Scientist: The target is an M67 family peptidase from a Schekmanbacteria bacterium: MLSIPSSIYDKLIRQLKKEYPYEGCGALLGKDGRVTEIVEFTNIEKSPTSFQCDPYEQLTLLRRLEEEDIDLLCLYHSHPEGECKPSEKDIRLAQFNCYYLIVLLKNLSNPKAGLFSIKDGRYQEEKLVIE

The starting nanobody, numbered sequentially rather than by an antibody scheme, is: QVKLEESGGGLVQAGGSLRLSCAASERNFSIVLMAWFRQAPGAEREFVAVIWVKPDKAYYADSVKGRFTISRDNAKVTVYLQMNNLKREDTAVYFCAVLVNPDPNRLGKLSFYWGQGTQVTVSS

Co-folded model of the target and the binder:
């Protein structure tokens, strides 16, 4: 289960809408399944069908996690088209033991979010709570 | 626990080449990335190169692009740094690092492991 404050969720949605029609991405940090901070990544590949989050920003975050008492709870990205679930590429590339949040922006006035765990080529729906 | 051992450092003339190696002593763990950092005297440790296991792709600091190549051995936990056209500003202690998921069932916990470092000295 992942719990996201509504203020952080709103910021996340705003960022992803701003990147439309390209995929946006970032990370949610916190403790014990409770999100306390959002880190937005720069998408260095401007494509509606793929994304590349800045690998230096990602490495910088991972090094910060080494030094601070805070955990990587979730990685998120948007799907401008398609379905609110991990793609085959998403599943293949998943390598962190964290939640994955997918936000479908097919209808910009009604974004849909799904929370998943991804392991060994498979995904499973997980409980998302917006507070 | 991961133990890392660097080798291949030394003294080289500017314009020369060196190949660094870093091997893990053992492991049954999930590797996320392998990287090289460096630290010159009186400076903070700085990023050099990283290779992500998924999608098996390398990235470089701007100061070394086109001159350095990071690679890894698919069969073993070993990372390499091929350093070509070396410059005096490349003089530093080079450290390898490995980021792992120590417990695949434990959310949000990642562990960095660092080698002891190998000295690279580029003479004029």
């Amino acid at each position: 289960m992942l719990s996201i404050p509504s203020s952080i969720y709103d910021k996340l949605i705003r960022q992803l809408k701003k990147e439309y029609p390209y995929e946006g991405c970032g990370a949610l940090l916190g403790k014990d399944g409770r999100v306390t901070e959002i880190v937005e990544f720069t998408n260095i590949e401007k494509s509606p069908t793929s994304f590349q989050c800045d690998p230096y920003e990602q490495l910088t975050l991972l090094r910060r996690l080494e030094e601070e008492d805070i955990d990587l709870l979730c990685l998120y990205h948007s799907h401008p088209e398609g379905e609110c679930k991990p793609s085959e590429k998403d599943i293949r590339l998943a390598q962190f033991n964290c939640y994955y949040l997918i936000v479908l922006l097919k209808n910009l006035s009604n974004p849909k979010a799904g929370l998943f765990s991804i392991k060994d080529g498979r995904y499973q729906e997980e409980k998302l709570v917006i507070e | 626990q991961v133990k890392l051992e660097e080798s291949g450092g030394g003294l080289v003339q500017a314009g020369g080449s060196l190949r660094l190696s870093c091997a893990a002593s053992e492991r049954n763990f999930s590797i996320v990335l392998m990287a090289w950092f460096r630290q010159a005297p009186g400076a903070e440790r700085e990023f050099v190169a990283v290779i992500w296991v998924k999608p098996d792709k390398a990235y470089y600091a701007d100061s070394v692009k086109g001159r350095f190549t990071i690679s890894r051995d698919n069969a073993k936990v070993t990372v390499y740094l091929q350093m070509n056209n070396l410059k005096r500003e490349d003089t530093a202690v080079y450290f390898c690092a490995v980021l792992v998921n120590p417990d695949p069932n434990r959310l949000g916990k990642l562990s960095f492991y660092w080698g002891q470092g190998t000295q690279v000295t580029v003479s004029s």

Where does it sit?

Colleague: Against a helical stretch of the target carrying P55, Y56, L59, L62, R63 and E66, and a neighbouring loop with Q95, F96 and N97. The structures and binding effects here all come from computational prediction, not measurement. Each design is compared with the reference, the best one so far.

Scientist: In the binder's CDR2, W52 rests on target Q58, L62 and F96, while K57 grazes target Q52. What does W52I+K57F do?

Colleague: Computed binding goes down. I52 touches only P55, and F57 lies against target I44, Q52 and P55. The new phenylalanine may not make up for the lost tryptophan surface, though neither change is tested alone.

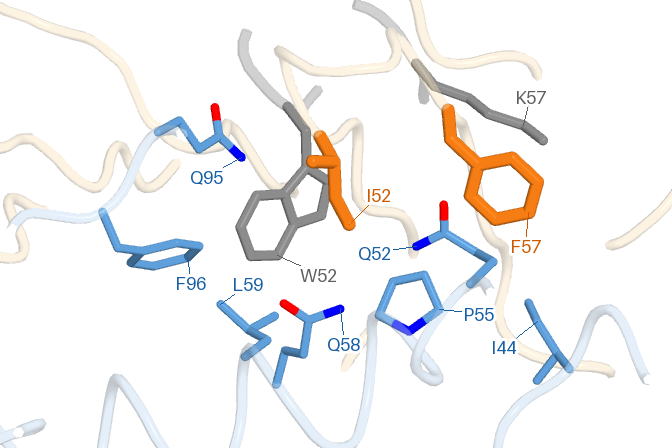
W52I+K57F near target P55, Q58 and F96, with old side chains gray, new ones orange and target residues blue. Throughout, dashed lines are the polar contacts of just the one model drawn; the description keeps to bonds found in a majority of the models.

Scientist: And L107I+G108N+F112H in CDR3? L107 contacts target N97, C98 and Y99, G108 shares a backbone hydrogen bond with N97, and F112 covers L62, R63 and E66.

Colleague: The calculation strongly disfavors it and finds no reliable binding position. Histidine may be too small and polar for that helix face, or the loop may need glycine's flexibility, but there are no dependable contacts to tell us.

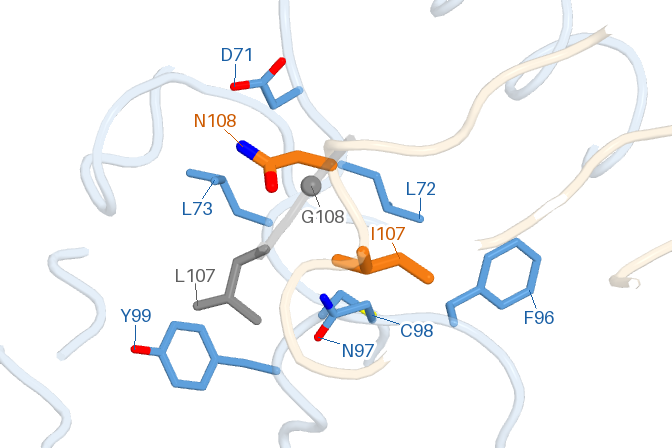
L107I+G108N overlaid on the reference's pose, beside target N97, C98 and Y99.

Scientist: What about V32Q+N101Y+P104Q? V32 in CDR1 touches target Q95 and F96. In CDR3, N101 hydrogen-bonds to the Q95 backbone, and P104's backbone bonds to N97.

Colleague: It underperforms in silico. Q32 hydrogen-bonds to Q95, and Y101 lies on F96 and N97, bonding to the latter's backbone. However, Q104 only brushes N97, and position 32 leaves F96. The new polar contacts perhaps fail to repay those losses.

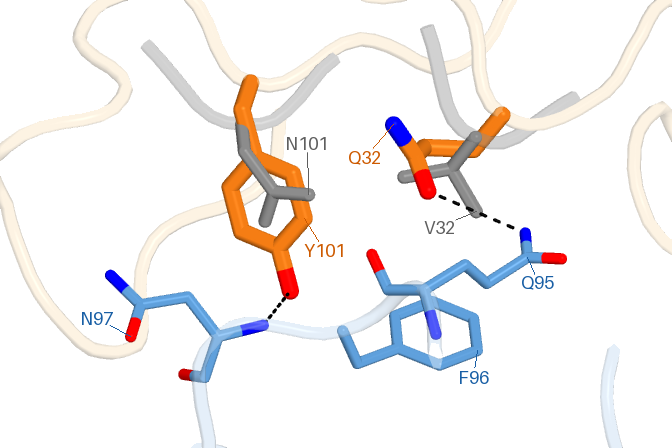
N101Y and V32Q beside target Q95, F96 and N97.

Scientist: W52F+L107P+F112W alters the tryptophan on target Q58, L62 and F96, the leucine on N97 through Y99, and the phenylalanine on the helix. How does it fare?

Colleague: Computed binding goes up, so this becomes the reference. W112 keeps the old helix contacts, adds L59, and hydrogen-bonds to the L62 backbone, which phenylalanine's ring cannot do. F52 touches only P55, P107 has no lasting contact, and several CDR3 backbone bonds to N97 disappear. W112 is therefore the likeliest contributor, though it isn't isolated.

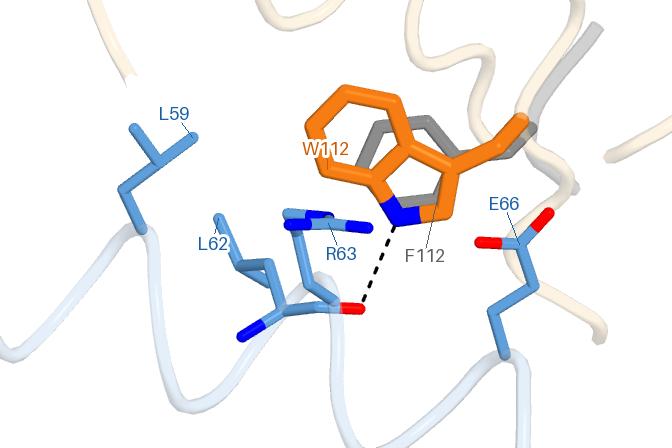
F112W against target L59, L62, R63 and E66.

Scientist: In CDR3, L99 sits on target L62, and N101 still bonds to the Q95 backbone. What happens with L99Y+N101H?

Colleague: Computed binding drops sharply. Y99 in the binder still meets L62, while H101 lies against Q95 and F96 and bonds to both backbones. These contacts don't explain the drop.

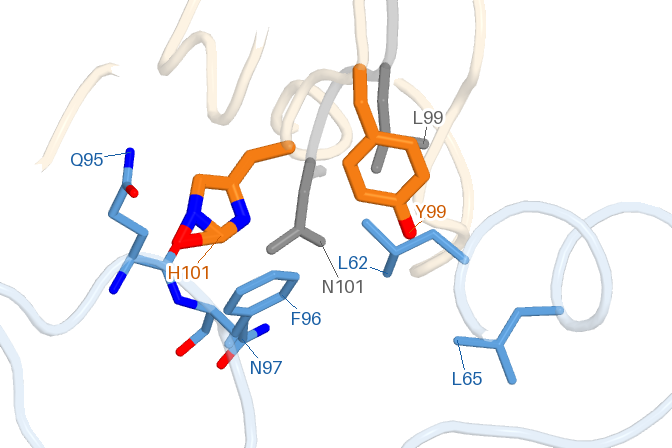
L99Y+N101H near target L62, Q95 and F96.

Scientist: And Y59R+L110I? The binder's Y59, in CDR2, hydrogen-bonds to target Q52 and rests on P55. L110 in CDR3 leans on F96.

Colleague: That underperforms badly in silico. R59 forms a salt bridge with target D54 and touches P55 and Y56, but loses the Q52 bond. I110 hardly reaches L65 or F96. An exposed salt bridge often earns little against water, so it may not offset the looser fit.

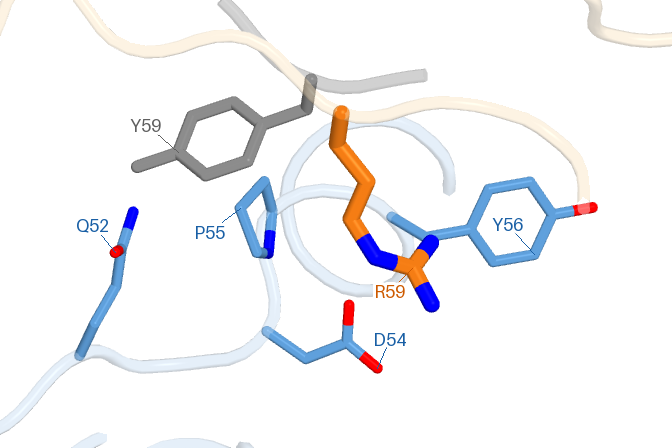
Y59R near target Q52, D54, P55 and Y56.

Scientist: L33F+L99M replaces two binder leucines, one in CDR1 touching target L59 and one in CDR3 touching L62. What follows?

Colleague: It is heavily disfavored by the calculation. F33 reaches both target leucines and M99 stays on L62, while the binder's framework W114 slips off R63. Crowding might shift the fit, but the contacts alone hardly account for so large a loss.

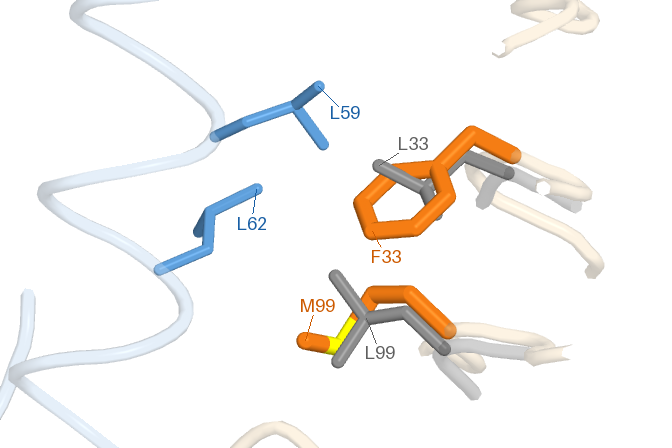
L33F+L99M facing target L59 and L62.

Scientist: What of K57P+Y59G+L110Y? K57 skims target Q52, Y59 holds Q52 and P55, and L110 meets F96.

Colleague: Computed binding falls. P57 settles against Q52, and Y110 keeps F96 while bonding to the N97 backbone. But G59 scarcely touches P55, and W114 loses its hydrogen bond to target E66. Removing the tyrosine's ring and hydroxyl at 59 plausibly outweighs the gains.

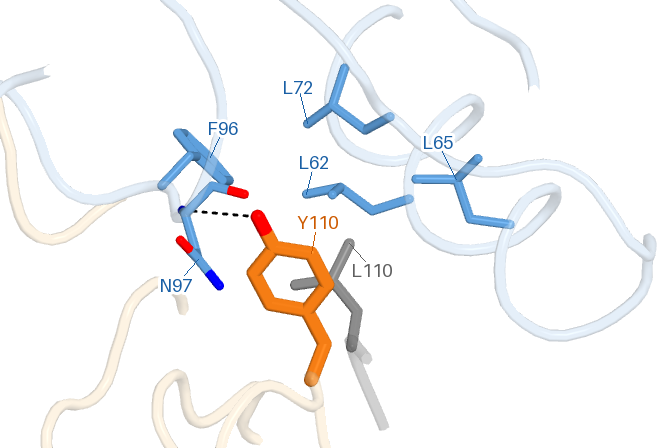
L110Y near target L72, F96 and N97.

Scientist: How about F52P+L99E+G108L? F52 touches target P55, L99 touches L62, and G108 now only grazes N97.

Colleague: It underperforms by a wide margin, with no trustworthy placement on the target. A charge beside nonpolar L62 could be costly, as could proline in CDR2 or a side chain at 108. Their effects can't be separated.

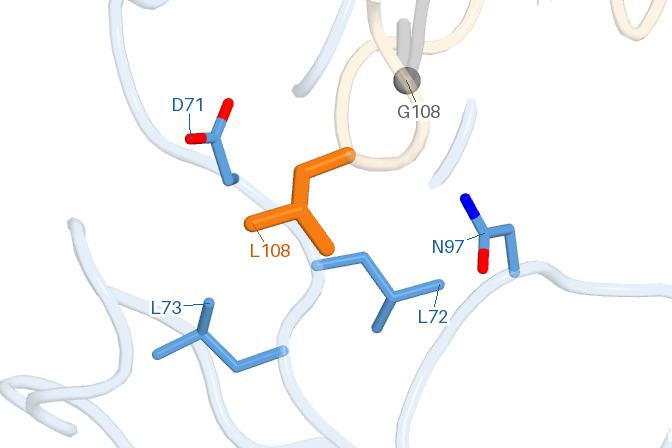
G108L overlaid on the reference's pose, beside target D71, L72, L73 and N97.

Scientist: V32R+Y59N changes the valine on target Q95 and F96 and the tyrosine on Q52 and P55. What is predicted?

Colleague: A steep fall in computed binding. R32 bonds to the Q95 backbone and touches F96, while N59 keeps P55 but loses Q52. The target's D71 also swaps salt-bridge partners, from binder K109 to R106. Asparagine is probably too short to replace tyrosine, and arginine may suit the F96 patch poorly.

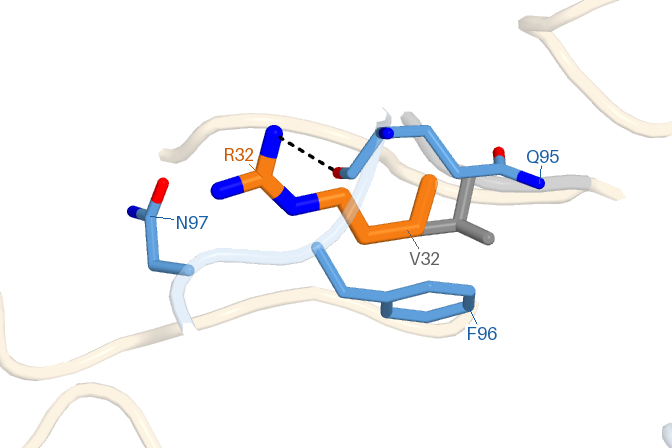
V32R beside target Q95, F96 and N97.

Scientist: And V32Q+W112Y, replacing that same valine and the tryptophan spanning target L59, L62, R63 and E66?

Colleague: The calculation disfavors it strongly. Q32 touches only Q95, Y112 touches only L59, and W114 loses its hold on R63 and E66. Much of the grip on the helix is gone, which suggests that tyrosine cannot fill the tryptophan's place, although Q32 may share the blame.

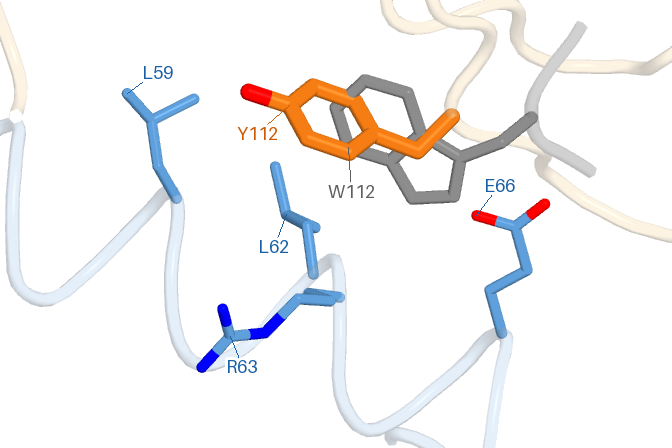
W112Y by target L59, L62, R63 and E66.

Scientist: K54 in CDR2 lies along target L93 and Q95, with hydrogen bonds to Q95 and the A94 backbone. What does K54Q do?

Colleague: Computed binding goes down. Q54 preserves the L93 and Q95 contacts but loses the bond to A94. Since this change stands alone, lysine itself is preferred, probably because its long, charged side chain reaches that backbone carbonyl.

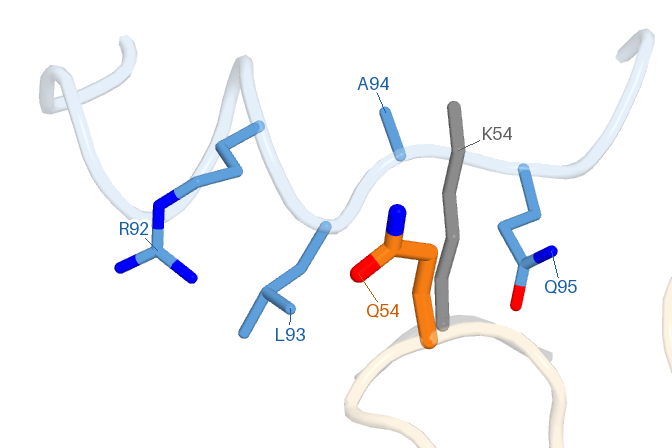
K54Q near target R92, L93, A94 and Q95.

Scientist: What about V32I+V100I? V32 contacts target Q95 and F96, while V100 in CDR3 has no consistent partner.

Colleague: It outperforms the reference in silico and replaces it. I32 keeps both contacts, and I100 stays clear of the target. Binder P104 and G108 regain their backbone bonds to N97. Slightly larger nonpolar side chains may improve the fit or support CDR3, but neither can take sole credit.

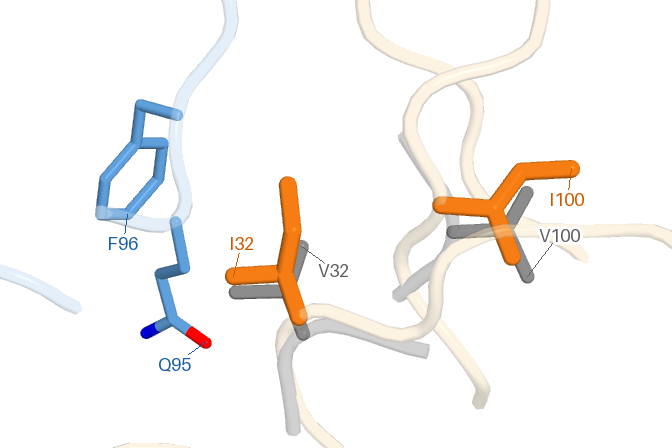
V32I+V100I with target Q95 and F96.

Scientist: P102 in CDR3 also has no consistent contact with the target. How does P102A fare?

Colleague: It is favored by the calculation and becomes the reference. A102 makes no lasting contact either, but its neighbour N101 now rests on target F96 and N97, and the backbone of binder Y60 bonds to target Y56. Removing proline's constraint may let the loop settle closer.

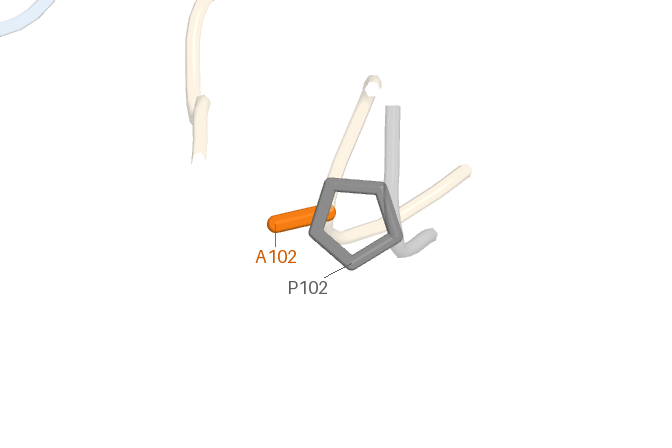
P102A in the binder, with no target residue near enough to draw.

Scientist: And I32V+F52W+W112F? I32 lies on target Q95 and F96, F52 lightly touches P55, L62 and Q95, and W112 spans L59 through E66.

Colleague: Computed binding declines. All three return to their starting residues. V32 keeps the same partners and W52 regains Q58, L62 and F96, but F112 gives up L59 and the bond to the L62 backbone. That fits tryptophan being valuable at 112, again without isolating it.

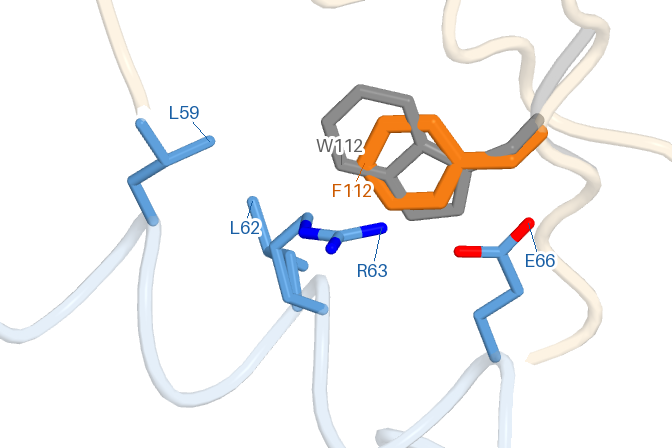
W112F against target L59, L62, R63 and E66.

Scientist: Which design is best overall?

Colleague: The one carrying V32I+W52F+V100I+P102A+L107P+F112W. It far outperforms the start in silico, and its predicted interface is confident. Its sequence is: QVKLEESGGGLVQAGGSLRLSCAASERNFSIILMAWFRQAPGAEREFVAVIFVKPDKAYYADSVKGRFTISRDNAKVTVYLQMNNLKREDTAVYFCAVLINADPNRPGKLSWYWGQGTQVTVSS

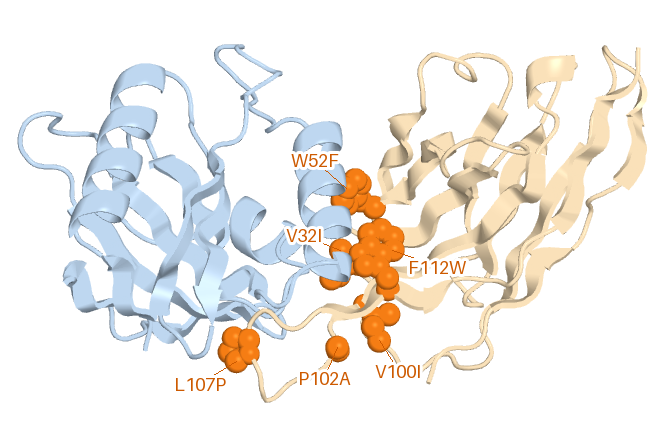
The whole final complex, with the target pale blue, the binder pale orange and side chains that differ from the start as orange spheres.

Scientist: So what does this target want from a binder?

Colleague: The predictions favor broad coverage of its helix from Y56 to E66, supplied by the binder's W112 and L99 and its framework F37, F47 and W114. At the helix's start, they favor tyrosine at binder position 59, whose ring meets P55 while it bonds to Q52.

The target's loop around F96 appears to want aliphatic partners, I32 and L110, together with hydrogen bonds: K54 to A94 and Q95, N101 to Q95 and N97, and the CDR3 backbone to N97. Alanine is favored over proline at 102, even without direct contact.

The calculation disfavors glutamine at 54. It also disfavors designs with polar residues at 32, smaller rings at 112, or replacements for Y59, L99, N101 or G108, though those changes always come in combinations. Extra contacts alone do not guarantee better predicted binding.